# Nanobody mutations at the surface of YajD

The target is YajD, a putative HNH nuclease. The site considered here consists of a stretch of helix and nearby loops, which present a mixture of hydrophobic, polar and charged residues.

Target sequence: MNSPPWRAWYKTARWRALRLTIFLRDLFTCQKCRLIEGDTSKLVCDHIIPHRGDERLFWDENNLQTLCKRCHDTVKQAAEQASLRTRGVWH

The binder is a nanobody (VHH) with three variable loops, CDR1, CDR2 and CDR3.

Starting sequence: QLQLVESGGGLVQAGGSMRLSCAASGSIIGYIFGWHRQAPGKQRELVAAIRGGYTGYDDSVKGRFTISRDNTKNTVYLQMNSLKVEDTAVYYCARLGLSGSDKGYWGQGTQVTVSS

The predicted pose of the binder on its target:
């Protein structure tokens, strides 16, 4: 089974540099809960609009935000539930 | 234990410039350092951060403040230009620590007063 080509993009020096640029841009502050987290291993550089393999969306600084691990997991879980229920109304 | 000592604060007229220094008792390489400020009656806010060659700034200081470092002197700097009265605050150097942790390393602060 072939892995998606974009999986390799996360392993590049370009991505590591971009990730840190976004954390610094956001002053290490989770854009959802406003928690400041200096340990970058506890932060996620998150794509606001899912890139779905689109290279332009993947590398676009304006499509990236800093989230703490908890907020990222919450956003990911909500997106998965919506996909499974054909975009049920959650509010 | 890391010790951080700020210096360079004082009184300056609006439109002026000032450079703050933060001397660390140990290596600064690989760590994230920030300059925070706290004006009277306000919460402490992070205004600039640096790791390696990468920097970030709060919108209120962007274009006016420059954070930098000298690894051989274990010192982090904040160059403040075009100072405004609203920049008046105690400025703190910190090594950013764990989330929500009081175990971050902080200096004692240096007063910056901008007079009109």
């Amino acid at each position: 089974m072939n892995s998606p080509p974009w999986r390799a993009w996360y392993k590049t020096a370009r991505w590591r540099a971009l990730r840190l640029t976004i954390f610094l841009r956001d002053l290490f502050t989770c854009q959802k809960c406003r928690l400041i987290e200096g340990d970058t291993s506890k932060l996620v550089c998150d794509h606001i609009i899912p890139h779905r393999g689109d290279e332009r969306l993947f590398w676009d600084e304006n499509n990236l935000q800093t989230l703490c691990k908890r907020c990222h997991d919450t956003v990911k879980q909500a997106a998965e539930q919506a996909s499974l229920r054909t975009r049920g109304v959650w509010h | 234990q890391l010790q951080l000592v700020e210096s360079g604060g004082g009184l300056v007229q609006a439109g002026g410039s000032m450079r703050l220094s933060c001397a660390a008792s140990g290596s600064i390489i690989g760590y994230i350092f920030g300059w925070h400020r706290q004006a009277p009656g306000k919460q402490r806010e992070l205004v600039a951060a640096i790791r390696g060659g990468y920097t970030g700034y709060d919108d209120s200081v962007k274009g006016r403040f420059t954070i930098s470092r000298d690894n051989t002197k274990n010192t982090v700097y904040l160059q403040m230009n075009s100072l405004k009265v609203e920049d008046t605050a105690v400025y703190y150097c910190a090594r950013l620590g764990l989330s929500g942790s009081d175990k971050g390393y902080w200096g004692q602060g240096t007063q910056v007063t901008v007079s009109s």

Residues are numbered sequentially along each chain, not by an antibody scheme. Each trial mutates the working design, meaning the best binder so far, and is judged against it. All structures and outcomes come from comparing computed models of the interface, and none is measured.

## 1. G97D and L98S

Do G97D and L98S together reduce binding to the target?

Prediction: No, they greatly increase it. The starting design has no reliable placement on YajD, whereas this CDR3 variant does. Binder D97 only grazes target G38, and binder S98 makes no consistent contact, so their contacts do not explain the gain, and neither mutation can be credited alone. Both enter the working design.

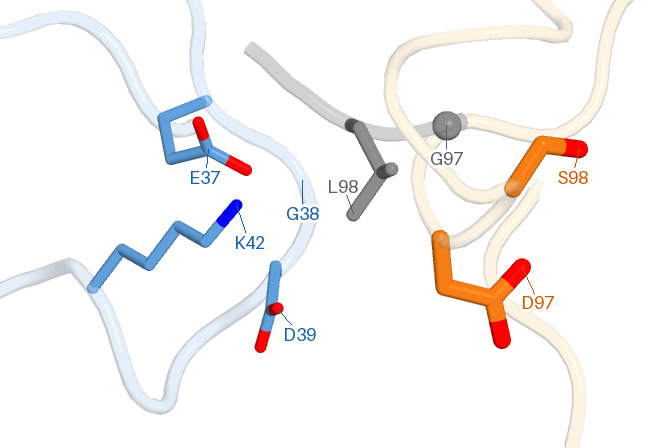
G97D and L98S near target E37, G38, D39 and K42, with old side chains in gray, new ones in orange and target residues in blue. Each close-up shows one of several predicted models, with close polar atoms joined by dashes; the text counts only contacts that most of the models share.

## 2. Y54A and G56L

If Y54A and G56L were the only differences from the working design, would binding remain the same?

Prediction: No, it would fall sharply. In CDR2, Y54 rests against target L20 and L24, while G56 brushes target L24 and L27. With the ring removed and a bulky leucine added nearby, the binder can no longer be placed with confidence. Either change could be responsible, and neither is kept.

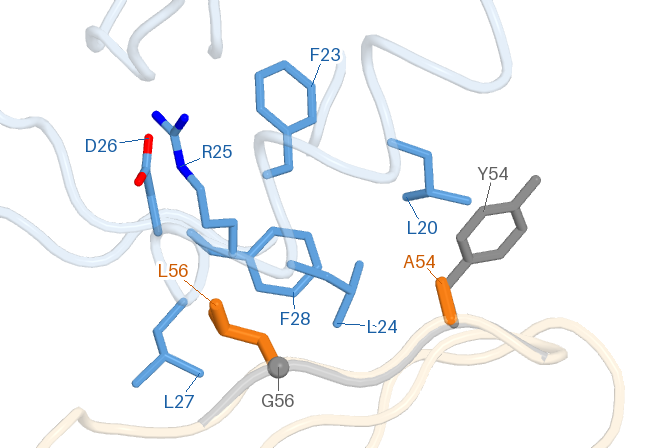
Y54A and G56L overlaid on the earlier pose, near target L20, L24, L27 and F28.

## 3. I32L

For binding to the target, is the I32L variant an upgrade or a downgrade?

Prediction: A large downgrade. Both isomers at this CDR1 position lie against target F28, but with leucine, binder A49 and L96 lose their own contact with that ring. Moving the side-chain branch may disturb how these neighbours fit around it. Isoleucine stays.

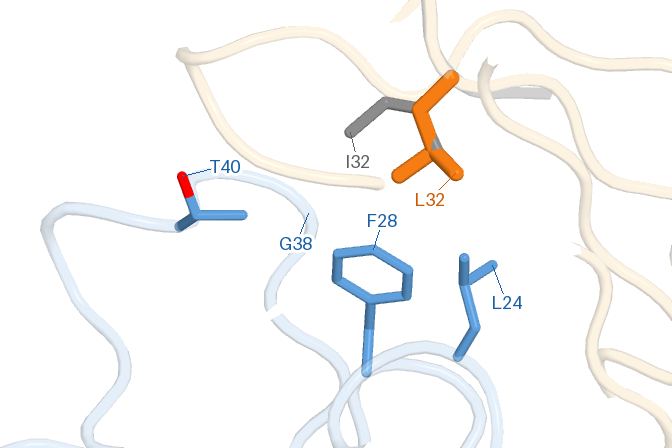
I32L with target L24, F28, G38 and T40.

## 4. G56A

Does G56A reduce binding to the target?

Prediction: Yes, severely. Binder G56 lightly touches target L24 and L27, and adding just a methyl group leaves no dependable pose. There may be no room for a side chain, or CDR2 may need a backbone shape that glycine adopts most easily. Glycine is retained.

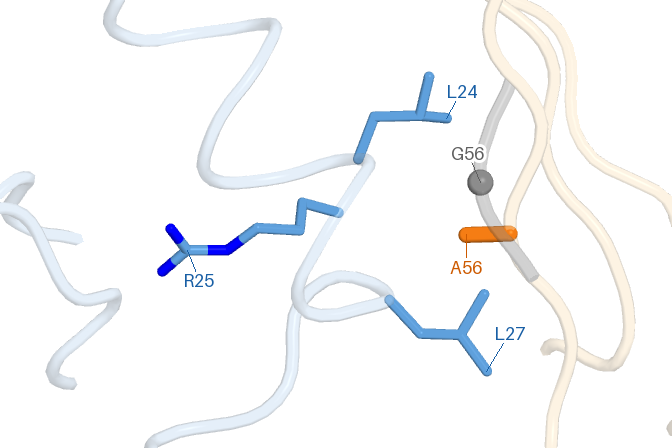
G56A beside target L24, R25 and L27.

## 5. G56A and D97E

With only G56A and D97E changed, would binding stay the same?

Prediction: No, it would drop steeply. The light contacts of binder G56 with target L24 and L27, and of binder D97 with target G38, give way to an uncertain placement. G56A does this alone, so the effect of lengthening the acidic side chain is unknown. Both are discarded.

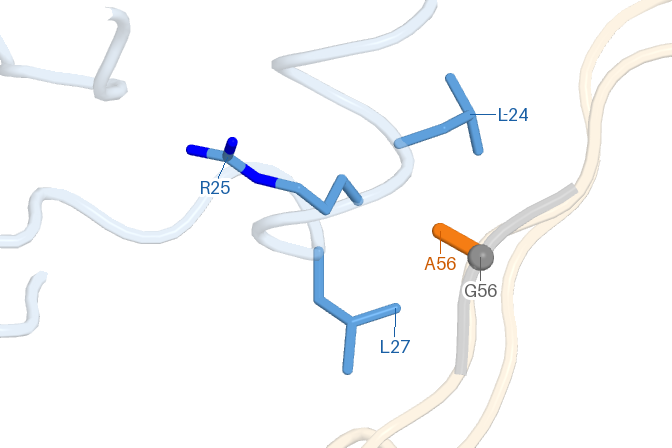
G56A overlaid on the earlier pose, beside target L24, R25 and L27.

## 6. Y54V and L96I

Is the variant with Y54V and L96I an upgrade or a downgrade for binding?

Prediction: A major downgrade. Binder V54 keeps target L24 but no longer reaches L20. In CDR3, I96 still meets target F28 but lacks the backbone hydrogen bond that leucine makes with target G38. Binder A49 also loses target F28. Shorter reach in CDR2 and branching near the CDR3 backbone may both contribute. Neither mutation is kept.

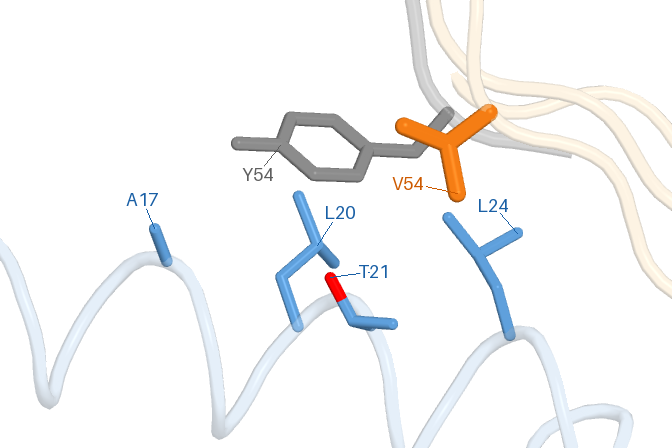
Y54V with target A17, L20, T21 and L24.

## 7. G56N

Does G56N weaken binding to the target?

Prediction: Yes, greatly. Where glycine skims target L24 and L27, asparagine leaves the binder without a settled pose. A polar side chain thus fails as alanine does, suggesting that the problem is space or backbone geometry more than polarity. Glycine remains.

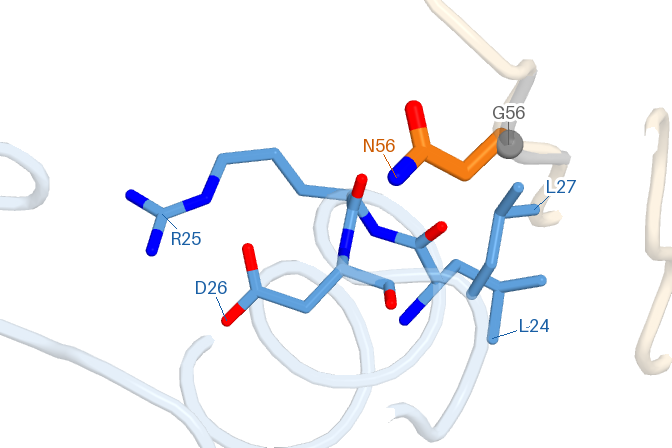
G56N overlaid on the earlier pose, near target L24, R25, D26 and L27.

## 8. R51Y

If R51Y were the only difference from the working design, would binding remain the same?

Prediction: No, it would increase. Arginine and tyrosine at this CDR2 position both press against target L20, so the contacts alone do not explain the gain. Plausibly, a neutral aromatic ring suits this hydrophobic neighbour better than a flexible, charged chain. R51Y joins the working design.

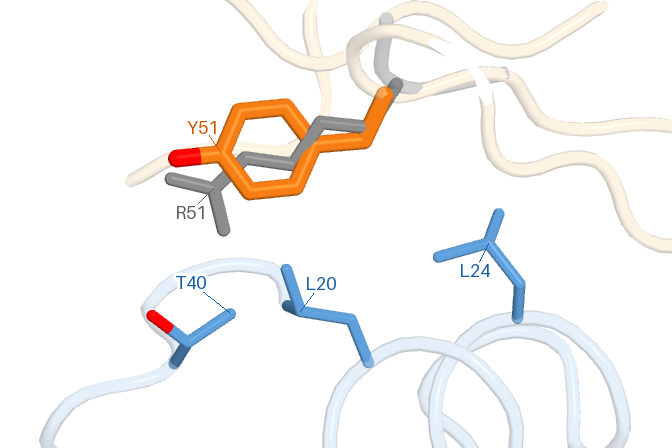
R51Y with target L20, L24 and T40.

## 9. I32F and L96D

For binding, do I32F and L96D amount to an upgrade or a downgrade?

Prediction: A steep downgrade. Binder I32 and L96 both sit against target F28, and the latter also forms a backbone hydrogen bond with target G38. The variant cannot be reliably positioned. Crowding by phenylalanine and the cost of burying aspartate's charge are both possible causes. The pair is dropped.

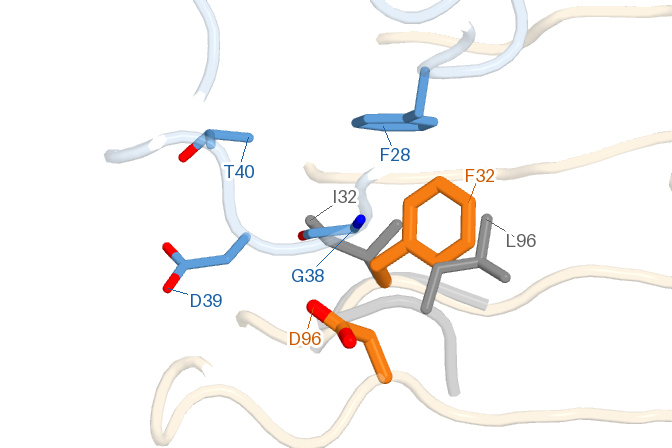
I32F and L96D overlaid on the earlier pose, near target F28, G38, D39 and T40.

## 10. Y54R

Does Y54R reduce binding to the target?

Prediction: Yes, it reduces it. In the working design, Y54 now covers target A17, L20, T21 and L24. Arginine keeps all but target T21, and binder Y51 gains target L24. The long arginine chain probably replaces some of the ring's packing, but brings charge to a largely nonpolar surface. Tyrosine stays.

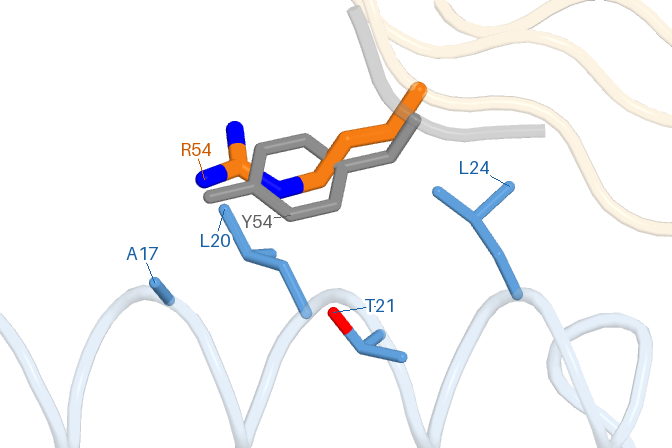
Y54R beside target A17, L20, T21 and L24.

## 11. G56L

Would binding be unchanged if G56L were the sole mutation?

Prediction: No, it would decrease greatly. Glycine's glancing contact with target L24 and L27 is again replaced by an uncertain pose. Leucine is therefore damaging in the model even with binder Y54 intact, consistent with a need for glycine here. It is not kept.

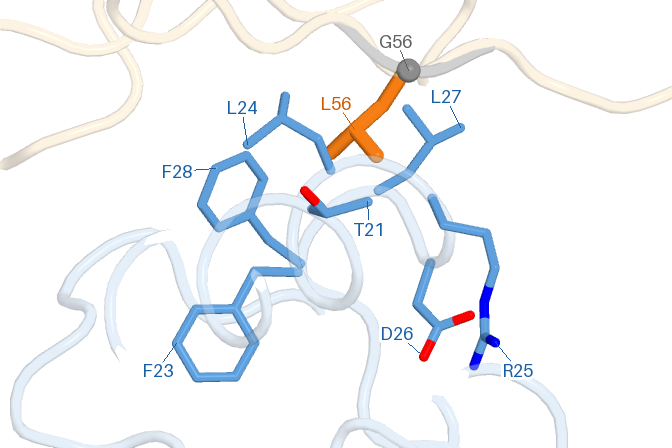
G56L overlaid on the earlier pose, among target residues including L24, R25, L27 and F28.

## 12. Y54T

For binding to the target, is Y54T an upgrade or a downgrade?

Prediction: A large downgrade. Threonine retains target L24 but gives up target A17, L20 and T21. Its short, partly polar side chain seems unable to span the helix face as the ring does. The working design is unchanged.

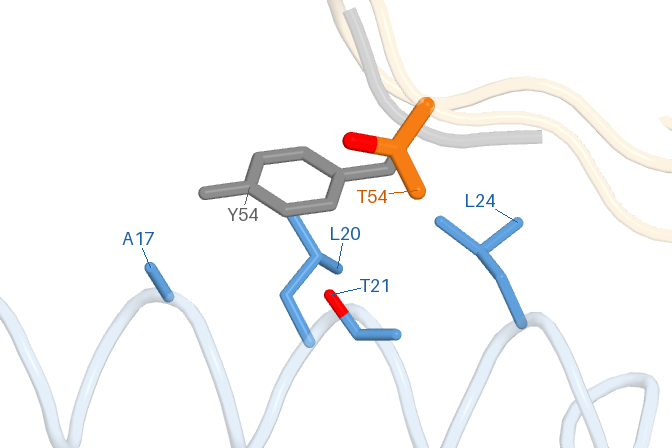
Y54T with target A17, L20, T21 and L24.

## 13. S101T

Does S101T reduce binding to the target?

Prediction: No, binding roughly holds. In CDR3, S101 has no persistent target contact, and threonine only brushes target I36. An extra methyl group at the edge of the interface appears to matter little. With no clear gain, serine stays.

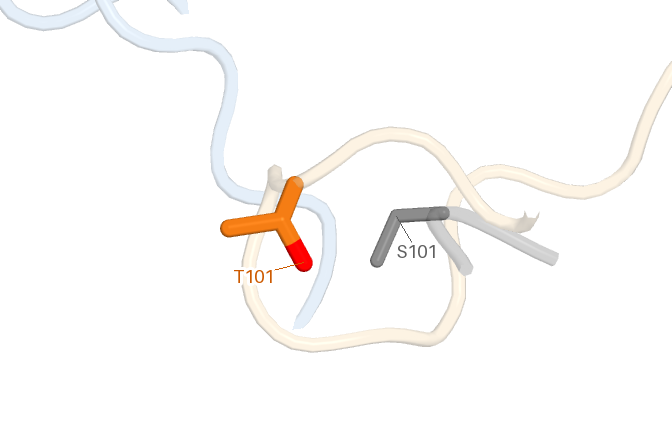
S101T with the old binder overlaid on the new pose and no target residue near enough to draw.

## 14. I32S

If I32S were the only change to the working design, would binding remain the same?

Prediction: No, it would rise. Serine preserves the contact with target F28, and also nestles against target G38 and hydrogen-bonds to its backbone. In CDR3, D97 gains contact with target D39, while S98 gains hydrogen bonds to target E37, including through its own backbone. A small polar residue may let the binder settle closer to this target loop. I32S is carried forward.

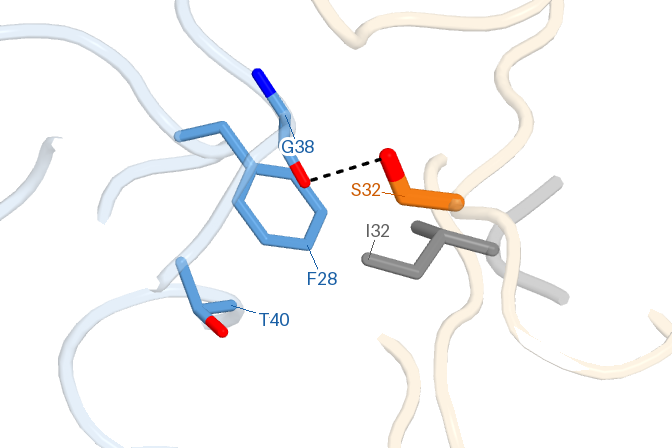
I32S with target F28, G38 and T40.

## 15. S32I and Y54S

Is the combination of S32I and Y54S an upgrade or a downgrade for binding?

Prediction: A severe downgrade. Binder I32 keeps target F28, but the interactions just gained with target E37, G38 and D39 vanish. Binder S54 loses target L20 and scarcely reaches target L24, although binder Y51 picks up the latter. Undoing I32S probably explains part of the drop, and losing the ring the rest. Neither is adopted.

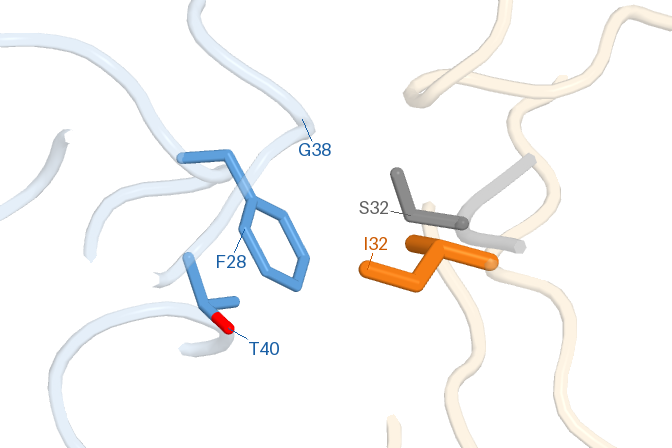
S32I beside target F28, G38 and T40.

## 16. Y54F

Does Y54F weaken binding to the target?

Prediction: No, it stays about level. Phenylalanine keeps tyrosine's contacts with target L20 and L24 and adds target A17 and T21, without clear benefit. This suggests that the ring matters and the hydroxyl is dispensable. The working design keeps tyrosine.

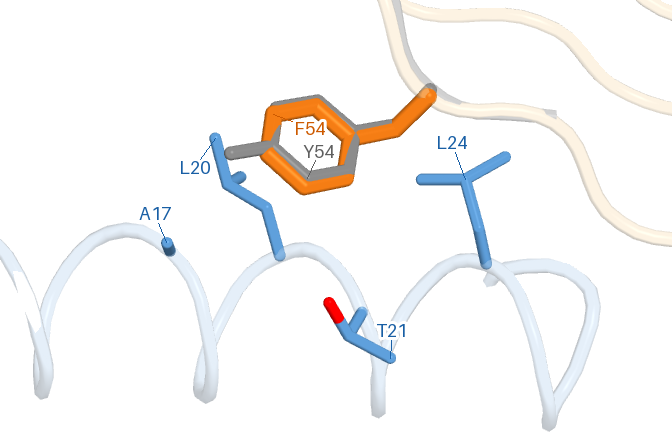
Y54F with target A17, L20, T21 and L24.

## 17. S32F

With S32F as the only difference, would binding stay the same?

Prediction: No, it would fall sharply. Serine fits against target F28 and hydrogen-bonds to target G38, whereas phenylalanine leaves no trustworthy pose. Isoleucine also lacks that bond yet supports a pose, so the ring's bulk is a likely further problem. Serine is retained.

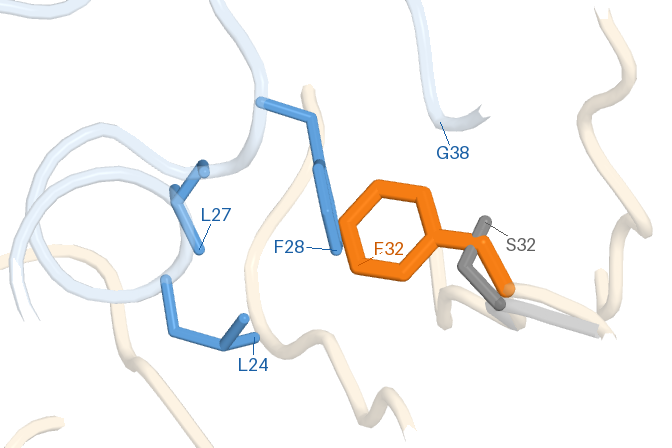
S32F overlaid on the earlier pose, near target L24, L27, F28 and G38.

## 18. T55N

For binding to the target, is the T55N variant an upgrade or a downgrade?

Prediction: Neither; it is a sideways move. Threonine and asparagine at this CDR2 position both make only faint contact with target L24, which may be why exchanging these polar residues changes little. Threonine stays.

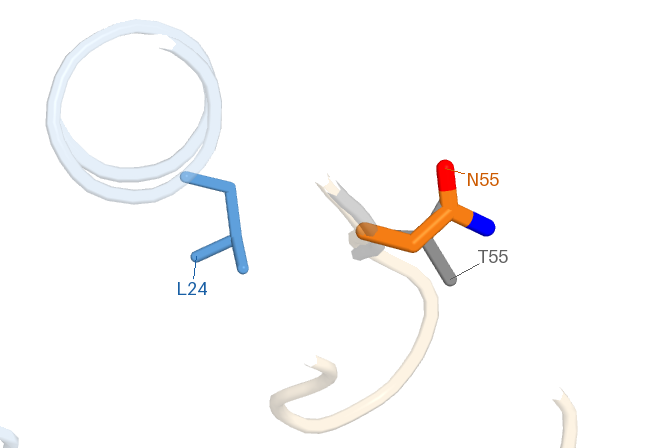
T55N beside target L24.

## 19. Y54I

Does Y54I reduce binding to the target?

Prediction: Yes, it lowers it. Isoleucine meets target L20 and L24 just as tyrosine does, so no lost partner explains the decline. A branched aliphatic chain may cover these leucines less well than a broad, flat ring. Tyrosine remains.

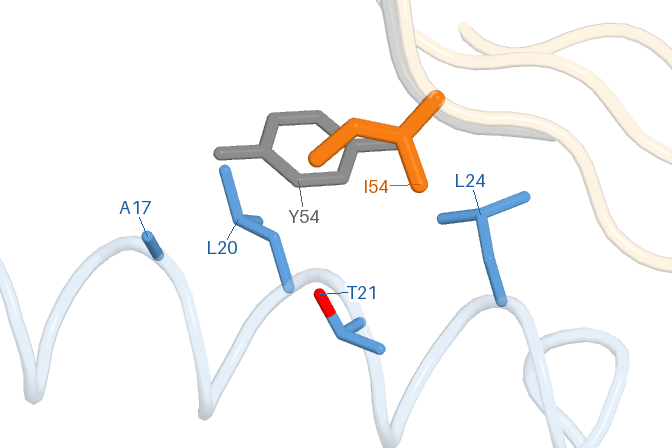
Y54I with target A17, L20, T21 and L24.

## The overall best design

The best design carries I32S, R51Y, G97D and L98S. It has a confidently modelled interface and is predicted to bind far better than the start.

Final sequence: QLQLVESGGGLVQAGGSMRLSCAASGSIIGYSFGWHRQAPGKQRELVAAIYGGYTGYDDSVKGRFTISRDNTKNTVYLQMNSLKVEDTAVYYCARLDSSGSDKGYWGQGTQVTVSS

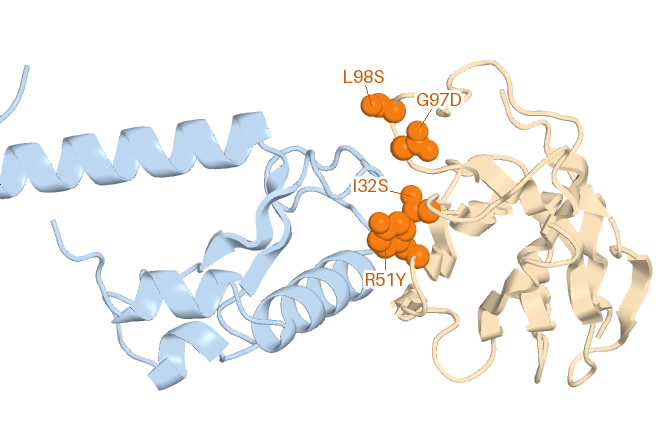
The whole final complex, with the target in pale blue, the binder in pale orange and side chains that differ from the start as orange spheres.

## What YajD wants from a binder

The predictions favor hydrophobic packing around target F28, supplied by binder S32, A49, Y51 and L96, with framework L46 covering target L27 and I36 nearby. Along the target helix, they favor aromatic rings at binder positions 51 and 54. Tyrosine outperforms arginine at 51. At 54, tyrosine and phenylalanine serve about equally, arginine and isoleucine less well, and threonine far less well.

At the target loop around G38, the models favor hydrogen bonding. Serine is the best residue tried at binder position 32, and both it and the backbone of binder L96 bond to target G38. Binder D97 lies against target G38 and D39, while binder S98 bonds to target E37 and K42, though the benefit of these CDR3 mutations is shown only as a pair.

Binder positions 55 and 101 tolerate the conservative swaps tried. The predictions argue most strongly against leucine or phenylalanine at 32, a short side chain at 54, and replacing the glycine at 56, where even alanine is costly.